Nanobody substitutions against a phage SWIM-type domain protein

The surface our nanobody covers combines a helical face with an extended loop and neighbouring strands. It belongs to a SWIM-type domain-containing protein from an uncultured Caudovirales phage. Structures and binding effects alike are computed here, not measured, with each verdict resting on how a predictive model rates the interface.

Target sequence: MKDVTMGIEWRTVQLFLEVDGVCEVEIDADNNSKVRCTCKSFSTVARCKHVKHVKKSMSENGGNYSISIPENVDEEEAFAAMGDTKLFRDFIIKYGKVEVLD

Starting nanobody: QVQLVESVGGLVQPGDSLRLSCAASGPLFSVLGIAWFRQVPGKEREFVSHINYDGKTYYADSVEGRFTISRDSAKRTVYLQMNTLAPEDTAAYYCAASNLIFPNPYRESEYNSWGQGTLVTVSS

Computed backbone of the complex, before any changes:
Amino acid sequence: MKDVTMGIEWRTVQLFLEVDGVCEVEIDADNNSKVRCTCKSFSTVARCKHVKHVKKSMSENGGNYSISIPENVDEEEAFAAMGDTKLFRDFIIKYGKVEVLD
Amino acid sequence: QVQLVESVGGLVQPGDSLRLSCAASGPLFSVLGIAWFRQVPGKEREFVSHINYDGKTYYADSVEGRFTISRDSAKRTVYLQMNTLAPEDTAAYYCAASNLIFPNPYRESEYNSWGQGTLVTVSS
């Protein structure tokens, strides 16, 4: 039996604070071509203000969503996070900037 | 903030090779993107090459195939091997680092740390 399951490896890149909690925008870790959000609007209609915001930033930056690293971050922790999407999510939760959209 | 020091450049003949190094000190070297830019007097600084933390490399069209960027993590140093040099490669060469995880490698404004620059002259 062939394994025909192909999953996108999702990387959390931006957190947004909303009245009902925190939403995460995720990008396809392999090629940045797909963007999704954990918010209810995205799960319902595959569109939301959070994805629009992130896609706009990416289009202005050559298809990349750039993330600042604070200078006080441990180098080994940062390097480990870059190689594992679960660790990267923890890294973004710990150090990432949380945005608020209207 | 990471500090960057370029090696001494030089005066060479057309067709010669030269290797520049960029020694880094300070935090986060292993996760930073490091690039080389160059500037001819009277012109804007232009992108030459970039190496990302994972080893992926980028080159300006004008140098691709002739220049090679590489990283030595143990020495915390980035190199630019410049082969088949021509008079149009004469410029001040700068190394630069970005504290952004996924920078646009071509865009000068994405780099926040810069070396002092080193002159490479290819005689005509």

Numbering runs sequentially along each chain, without an antibody scheme. At the outset, the nanobody's CDR1 and CDR2 loops lie against the target helix carrying E75 and M82, while CDR3 pairs its backbone with target I67 and I69. Each mutant is compared with the parent sequence, meaning the best design so far. Substitutions always refer to the nanobody.

Mutant 1. Y53L is predicted to weaken binding sharply. In the parent sequence, this CDR2 tyrosine rests against target M82; with leucine, the nanobody cannot be placed reliably. Aromatic rings pair well with methionine, and a shorter, branched side chain may be a poor replacement.

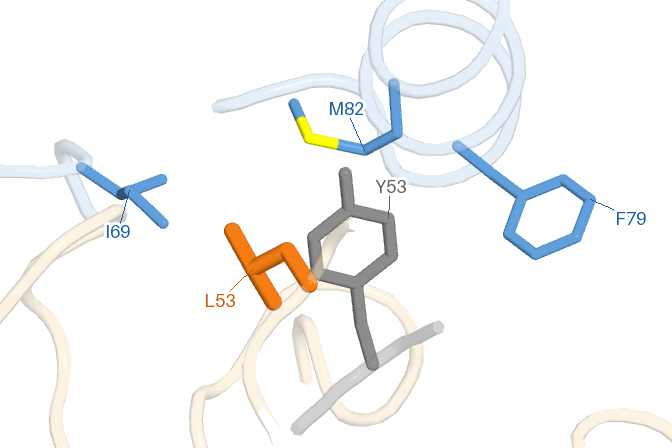
Y53L near target I69, F79 and M82, with the old side chain gray, the new one orange and target residues blue. Throughout, dashed lines are the polar contacts of just the one model drawn; a bond that most other predictions lack is treated as absent in the text.

Mutant 2. F102L/N104L, both in CDR3, ranks lower. F102 ordinarily touches target R11, I67 and F88, and N104 lies against target N61. The mutant has no dependable docking geometry, so we cannot say whether losing the ring or the amide matters more.

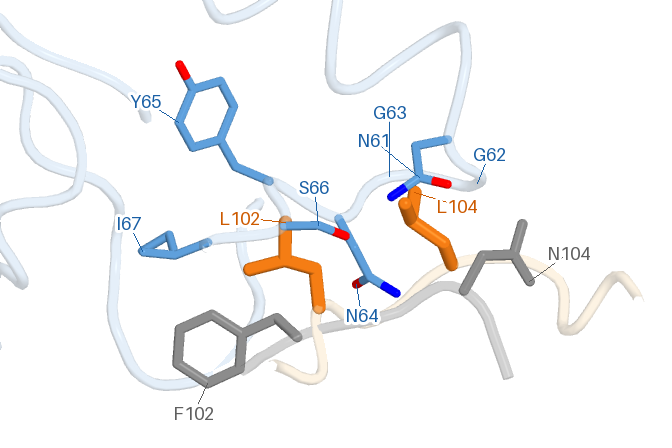
F102L/N104L laid onto the parent's pose, beside target N61 through I67.

Mutant 3. With F29L/Y53K, predicted binding is much worse. F29 in CDR1 only grazes target E75, while Y53 supplies the contact with target M82. The mutant's placement is uncertain. Removing the ring at 53 again is a plausible cause, although F29L could contribute.

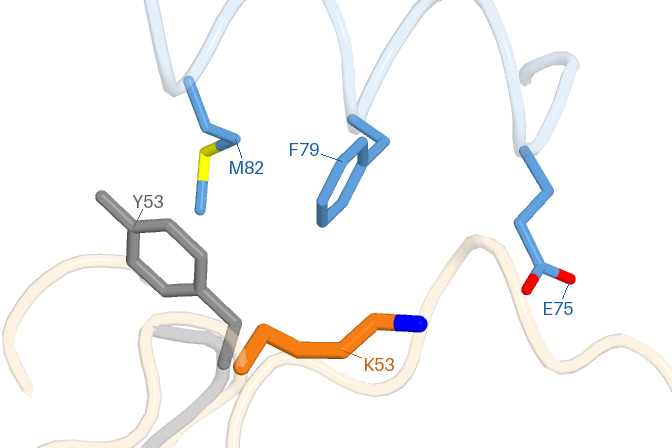
Y53K laid onto the parent's pose, near target E75, F79 and M82.

Mutant 4. Y53L/P105L is inferior by the score. It replaces the tyrosine on target M82 along with a CDR3 proline that just brushes target N64, and no trustworthy arrangement emerges. The drop is smaller than for Y53L alone, a difference the contacts do not explain.

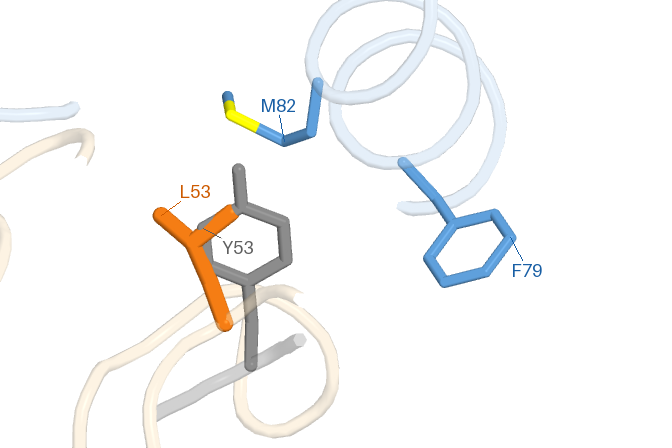
Y53L beside target F79 and M82.

Mutant 5. P103M is predicted to strengthen binding. Proline and methionine both make a backbone hydrogen bond to target N64, so the visible changes lie elsewhere. Nanobody N99 gains hydrogen bonds to target S68 and the I69 backbone, while nanobody N104 stops touching target N61. Releasing proline's constraint may let CDR3 settle more comfortably. This becomes the parent sequence.

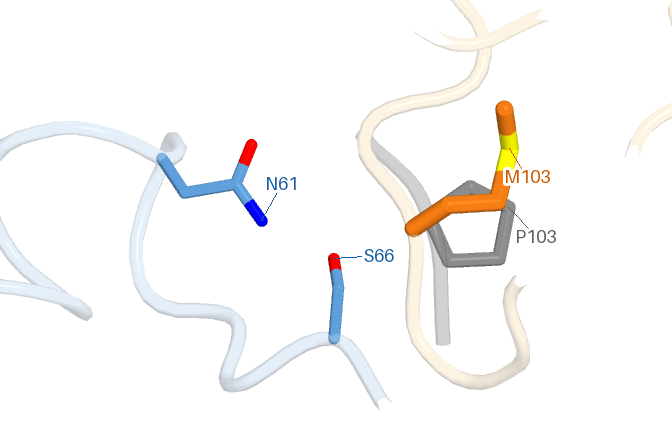
P103M with target N61 and S66.

Mutant 6. S30F/I101W ranks far lower. S30 in CDR1 hydrogen-bonds to target E75, and I101 in CDR3 sits in a hydrophobic pocket formed by target I67, I69, M82 and F88. With the two large rings, no reliable complex is predicted. Crowding or the lost serine hydroxyl could be responsible.

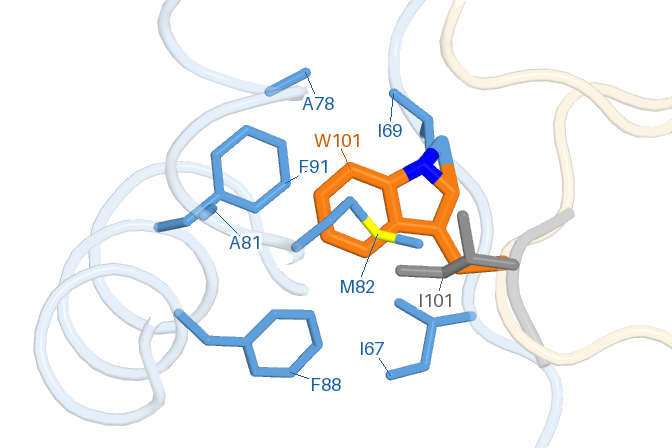
I101W among target I67, I69, M82, F88 and F91.

Mutant 7. S30R/I101N is predicted to bind worse, and the nanobody shifts. R30 gives up serine's bonds to target E75 and forms a salt bridge with target E76. N101 hydrogen-bonds to target R11 and still touches I67, but loses the backbone pairing and the rest of the pocket. A small polar amide seems poorly suited to that greasy site.

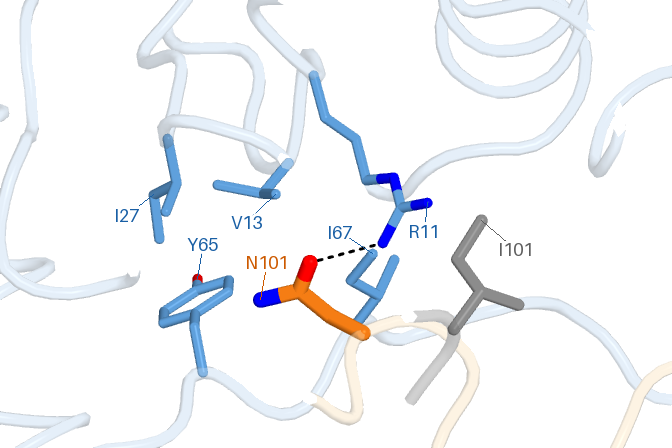
I101N near target R11, V13 and I67, with the old binder laid onto the new pose.

Mutant 8. V31A/I101P also moves the nanobody and is predicted to weaken binding. In CDR1, A31 touches target A78 and M82 but lacks valine's contacts with I69 and F79. P101 reaches target R11, M82 and F88, yet leaves I67 and I69. Proline has no backbone NH to donate, which may explain the lost pairing with target I67, though either substitution could be costly.

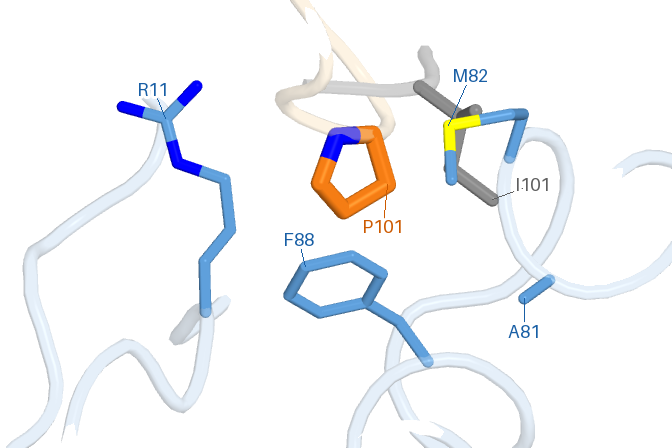
I101P near target R11, M82 and F88, with the old binder laid onto the new pose.

Mutant 9. S30R/I101Y ranks higher. R30 lies along target E75 and F79. Y101 preserves isoleucine's backbone pairing and pocket contacts, extends to target F91, and hydrogen-bonds to the target A78 backbone. Some polar contacts disappear, including the salt bridge from nanobody framework R76 to target E75. Mutant 7 also carries R30, so tyrosine clearly outperforms asparagine at 101, probably by filling the pocket while satisfying its hydroxyl. The arginine's own value remains unresolved, and both substitutions carry forward.

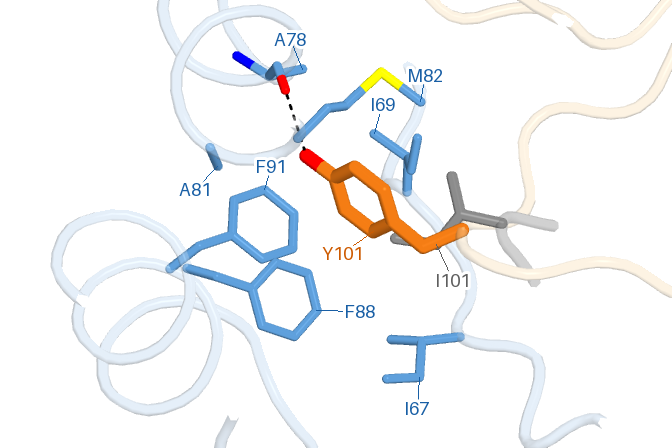
I101Y among target I67, I69, A78, M82, F88 and F91.

Mutant 10. For L28F/Y101R, the prediction is much weaker binding. L28 in CDR1 normally nestles against target I69, E71 and E75, while Y101 occupies the pocket. The mutant finds no convincing position. Burying a positive charge among hydrophobic residues is a likely penalty, and the larger ring at 28 may add to it.

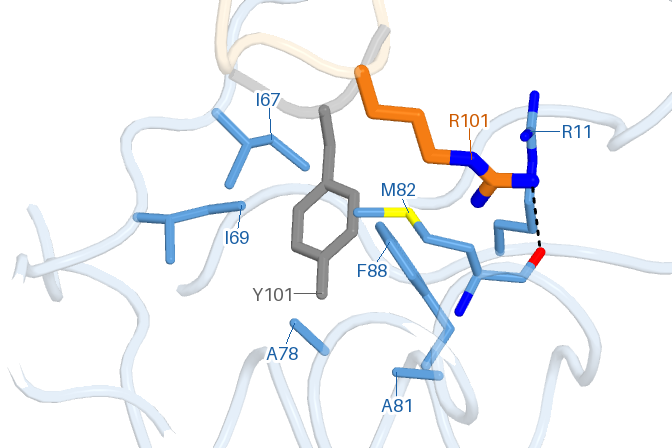
Y101R near target R11, I67, I69, M82 and F88.

Mutant 11. Y53W is inferior by the score. Tryptophan keeps tyrosine's contact with target M82 and adds one with G83. The contacts do not account for the decline, which reminds us that covering more surface need not improve a design.

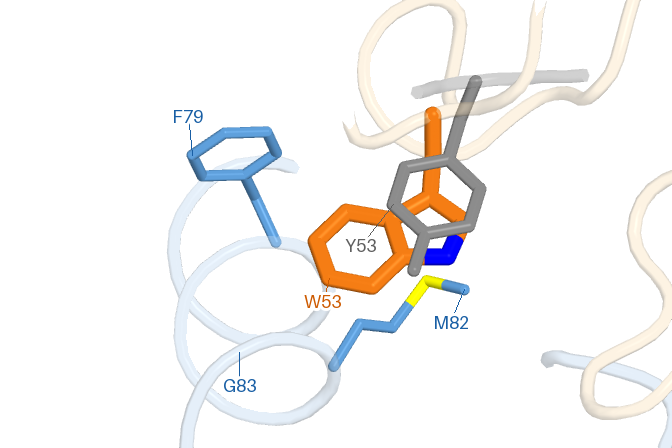
Y53W beside target F79, M82 and G83.

Mutant 12. Y53W/F102R is predicted to bind better. W53 now spans target F79, M82 and G83. R102 leaves phenylalanine's partners, target R11, I67 and F88, to lie against target I27 and hydrogen-bond to N32 and the backbones of D28 and N31. Nanobody Y101 gains a hydrogen bond to target R11, and the framework salt bridge returns. Since Y53W alone ranks lower, F102R makes the difference in this background, probably through that polar network. Both enter the parent sequence.

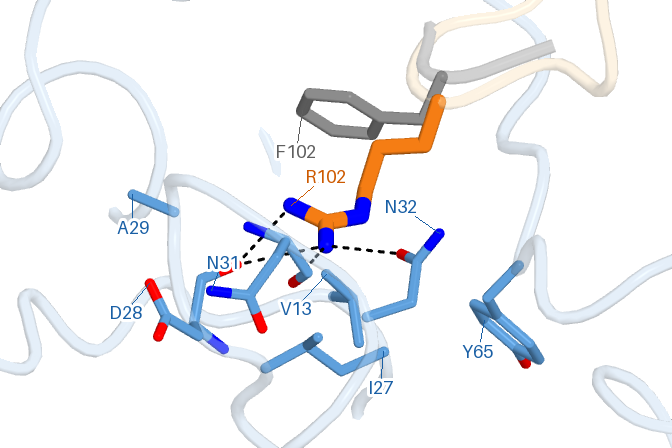
F102R with target I27, D28, N31 and N32.

Mutant 13. L28V/N104Y is far inferior by the score. L28 had been touching target I69 and E71, and N104 hydrogen-bonding to the target N61 backbone. Now the docking is unresolved. Valine may be too short, or tyrosine too bulky, and this pair cannot tell us which.

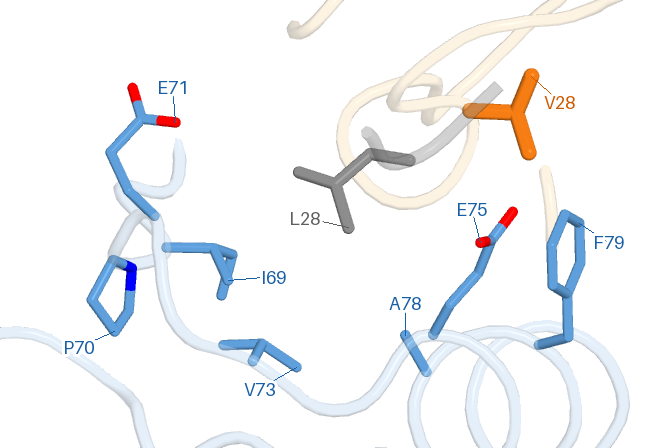
L28V near target I69, E71, V73 and E75.

Mutant 14. Predicted binding weakens greatly with L28E/Y101W, and again the complex is poorly defined. Glutamate replaces a leucine that touches target I69, putting negative charge near target E71 and E75. Tryptophan removes the tyrosine that fits the pocket and bonds to target R11. Both mutants containing W101 fare badly, suggesting a size limit, although neither tests it alone.

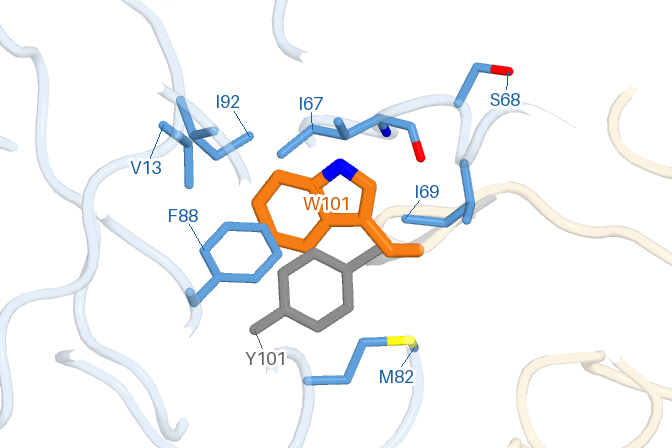
Y101W laid onto the parent's pose, among target I67, I69, M82 and F88.

Mutant 15. R102K ranks much lower, despite keeping the charge. Lysine touches target N64 and makes a backbone hydrogen bond to S66, but abandons arginine's contacts with target I27, D28, N31 and N32. Neighbouring CDR3 contacts also disappear. We can infer that this site favors the flat guanidinium group, which donates hydrogen bonds in several directions.

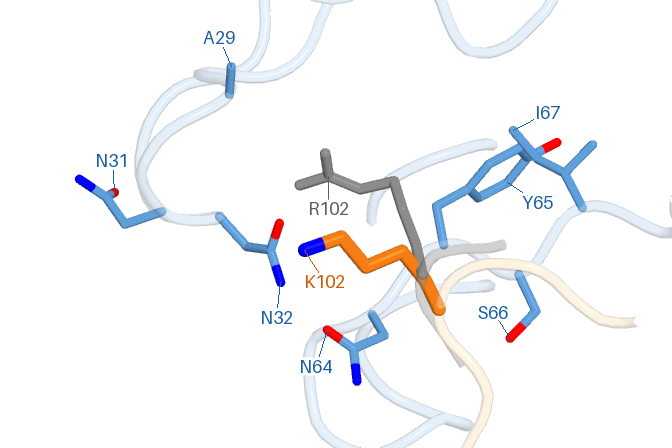
R102K near target N31, N32, N64 and S66.

Mutant 16. I34L/R107N is superior by the score. Neither isoleucine nor leucine at CDR1 position 34 makes lasting target contact. In CDR3, N107 retains a hydrogen bond to target N61 but loses arginine's packing there and its bond to the target E60 backbone. These contacts do not explain the gain, and neither substitution can be credited separately. Both are kept.

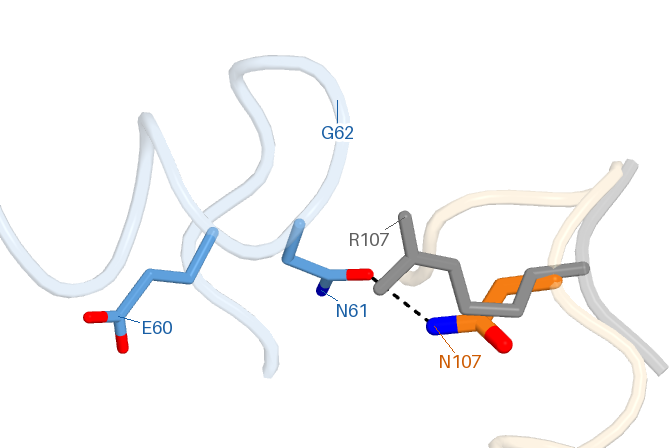
R107N beside target E60, N61 and G62.

Mutant 16 is the best design overall, carrying S30R, I34L, Y53W, I101Y, F102R, P103M and R107N. It ranks far above the starting nanobody, and its interface is predicted with confidence.

Final nanobody: QVQLVESVGGLVQPGDSLRLSCAASGPLFRVLGLAWFRQVPGKEREFVSHINWDGKTYYADSVEGRFTISRDSAKRTVYLQMNTLAPEDTAAYYCAASNLYRMNPYNESEYNSWGQGTLVTVSS

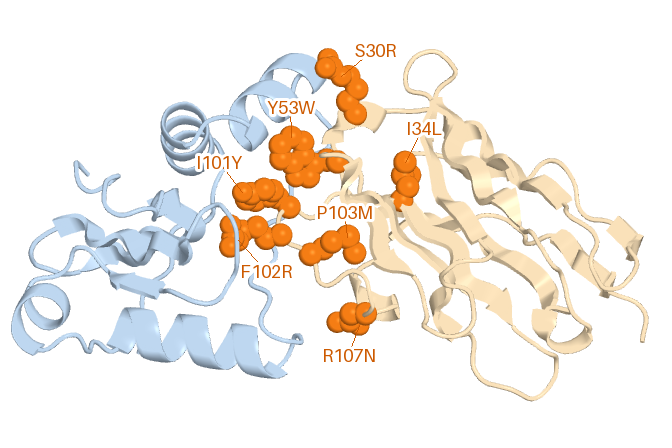
The whole final complex, with the target pale blue, the nanobody pale orange and side chains that differ from the start shown as orange spheres.

So what does this target want? The predictions favor a CDR3 that pairs its backbone with target I67 and I69, places tyrosine at 101 in the pocket lined by those residues, M82 and F88, and sends arginine from 102 toward target D28, N31 and N32. They prefer methionine to proline at 103, and the best design presents small polar side chains at 104 and 107 to target N61. Along the helix, it keeps leucine at 28 and valine at 31, with an aromatic ring at 53 over target M82 and arginines at 30 and 76 facing target E76 and E75, respectively.

The clearest substitutions to avoid are leucine at 53 and lysine at 102, while tryptophan at 53 ranks lower without R102. Paired substitutions also argue, less directly, against replacing L28 or N104, and against asparagine, proline, arginine or tryptophan at 101.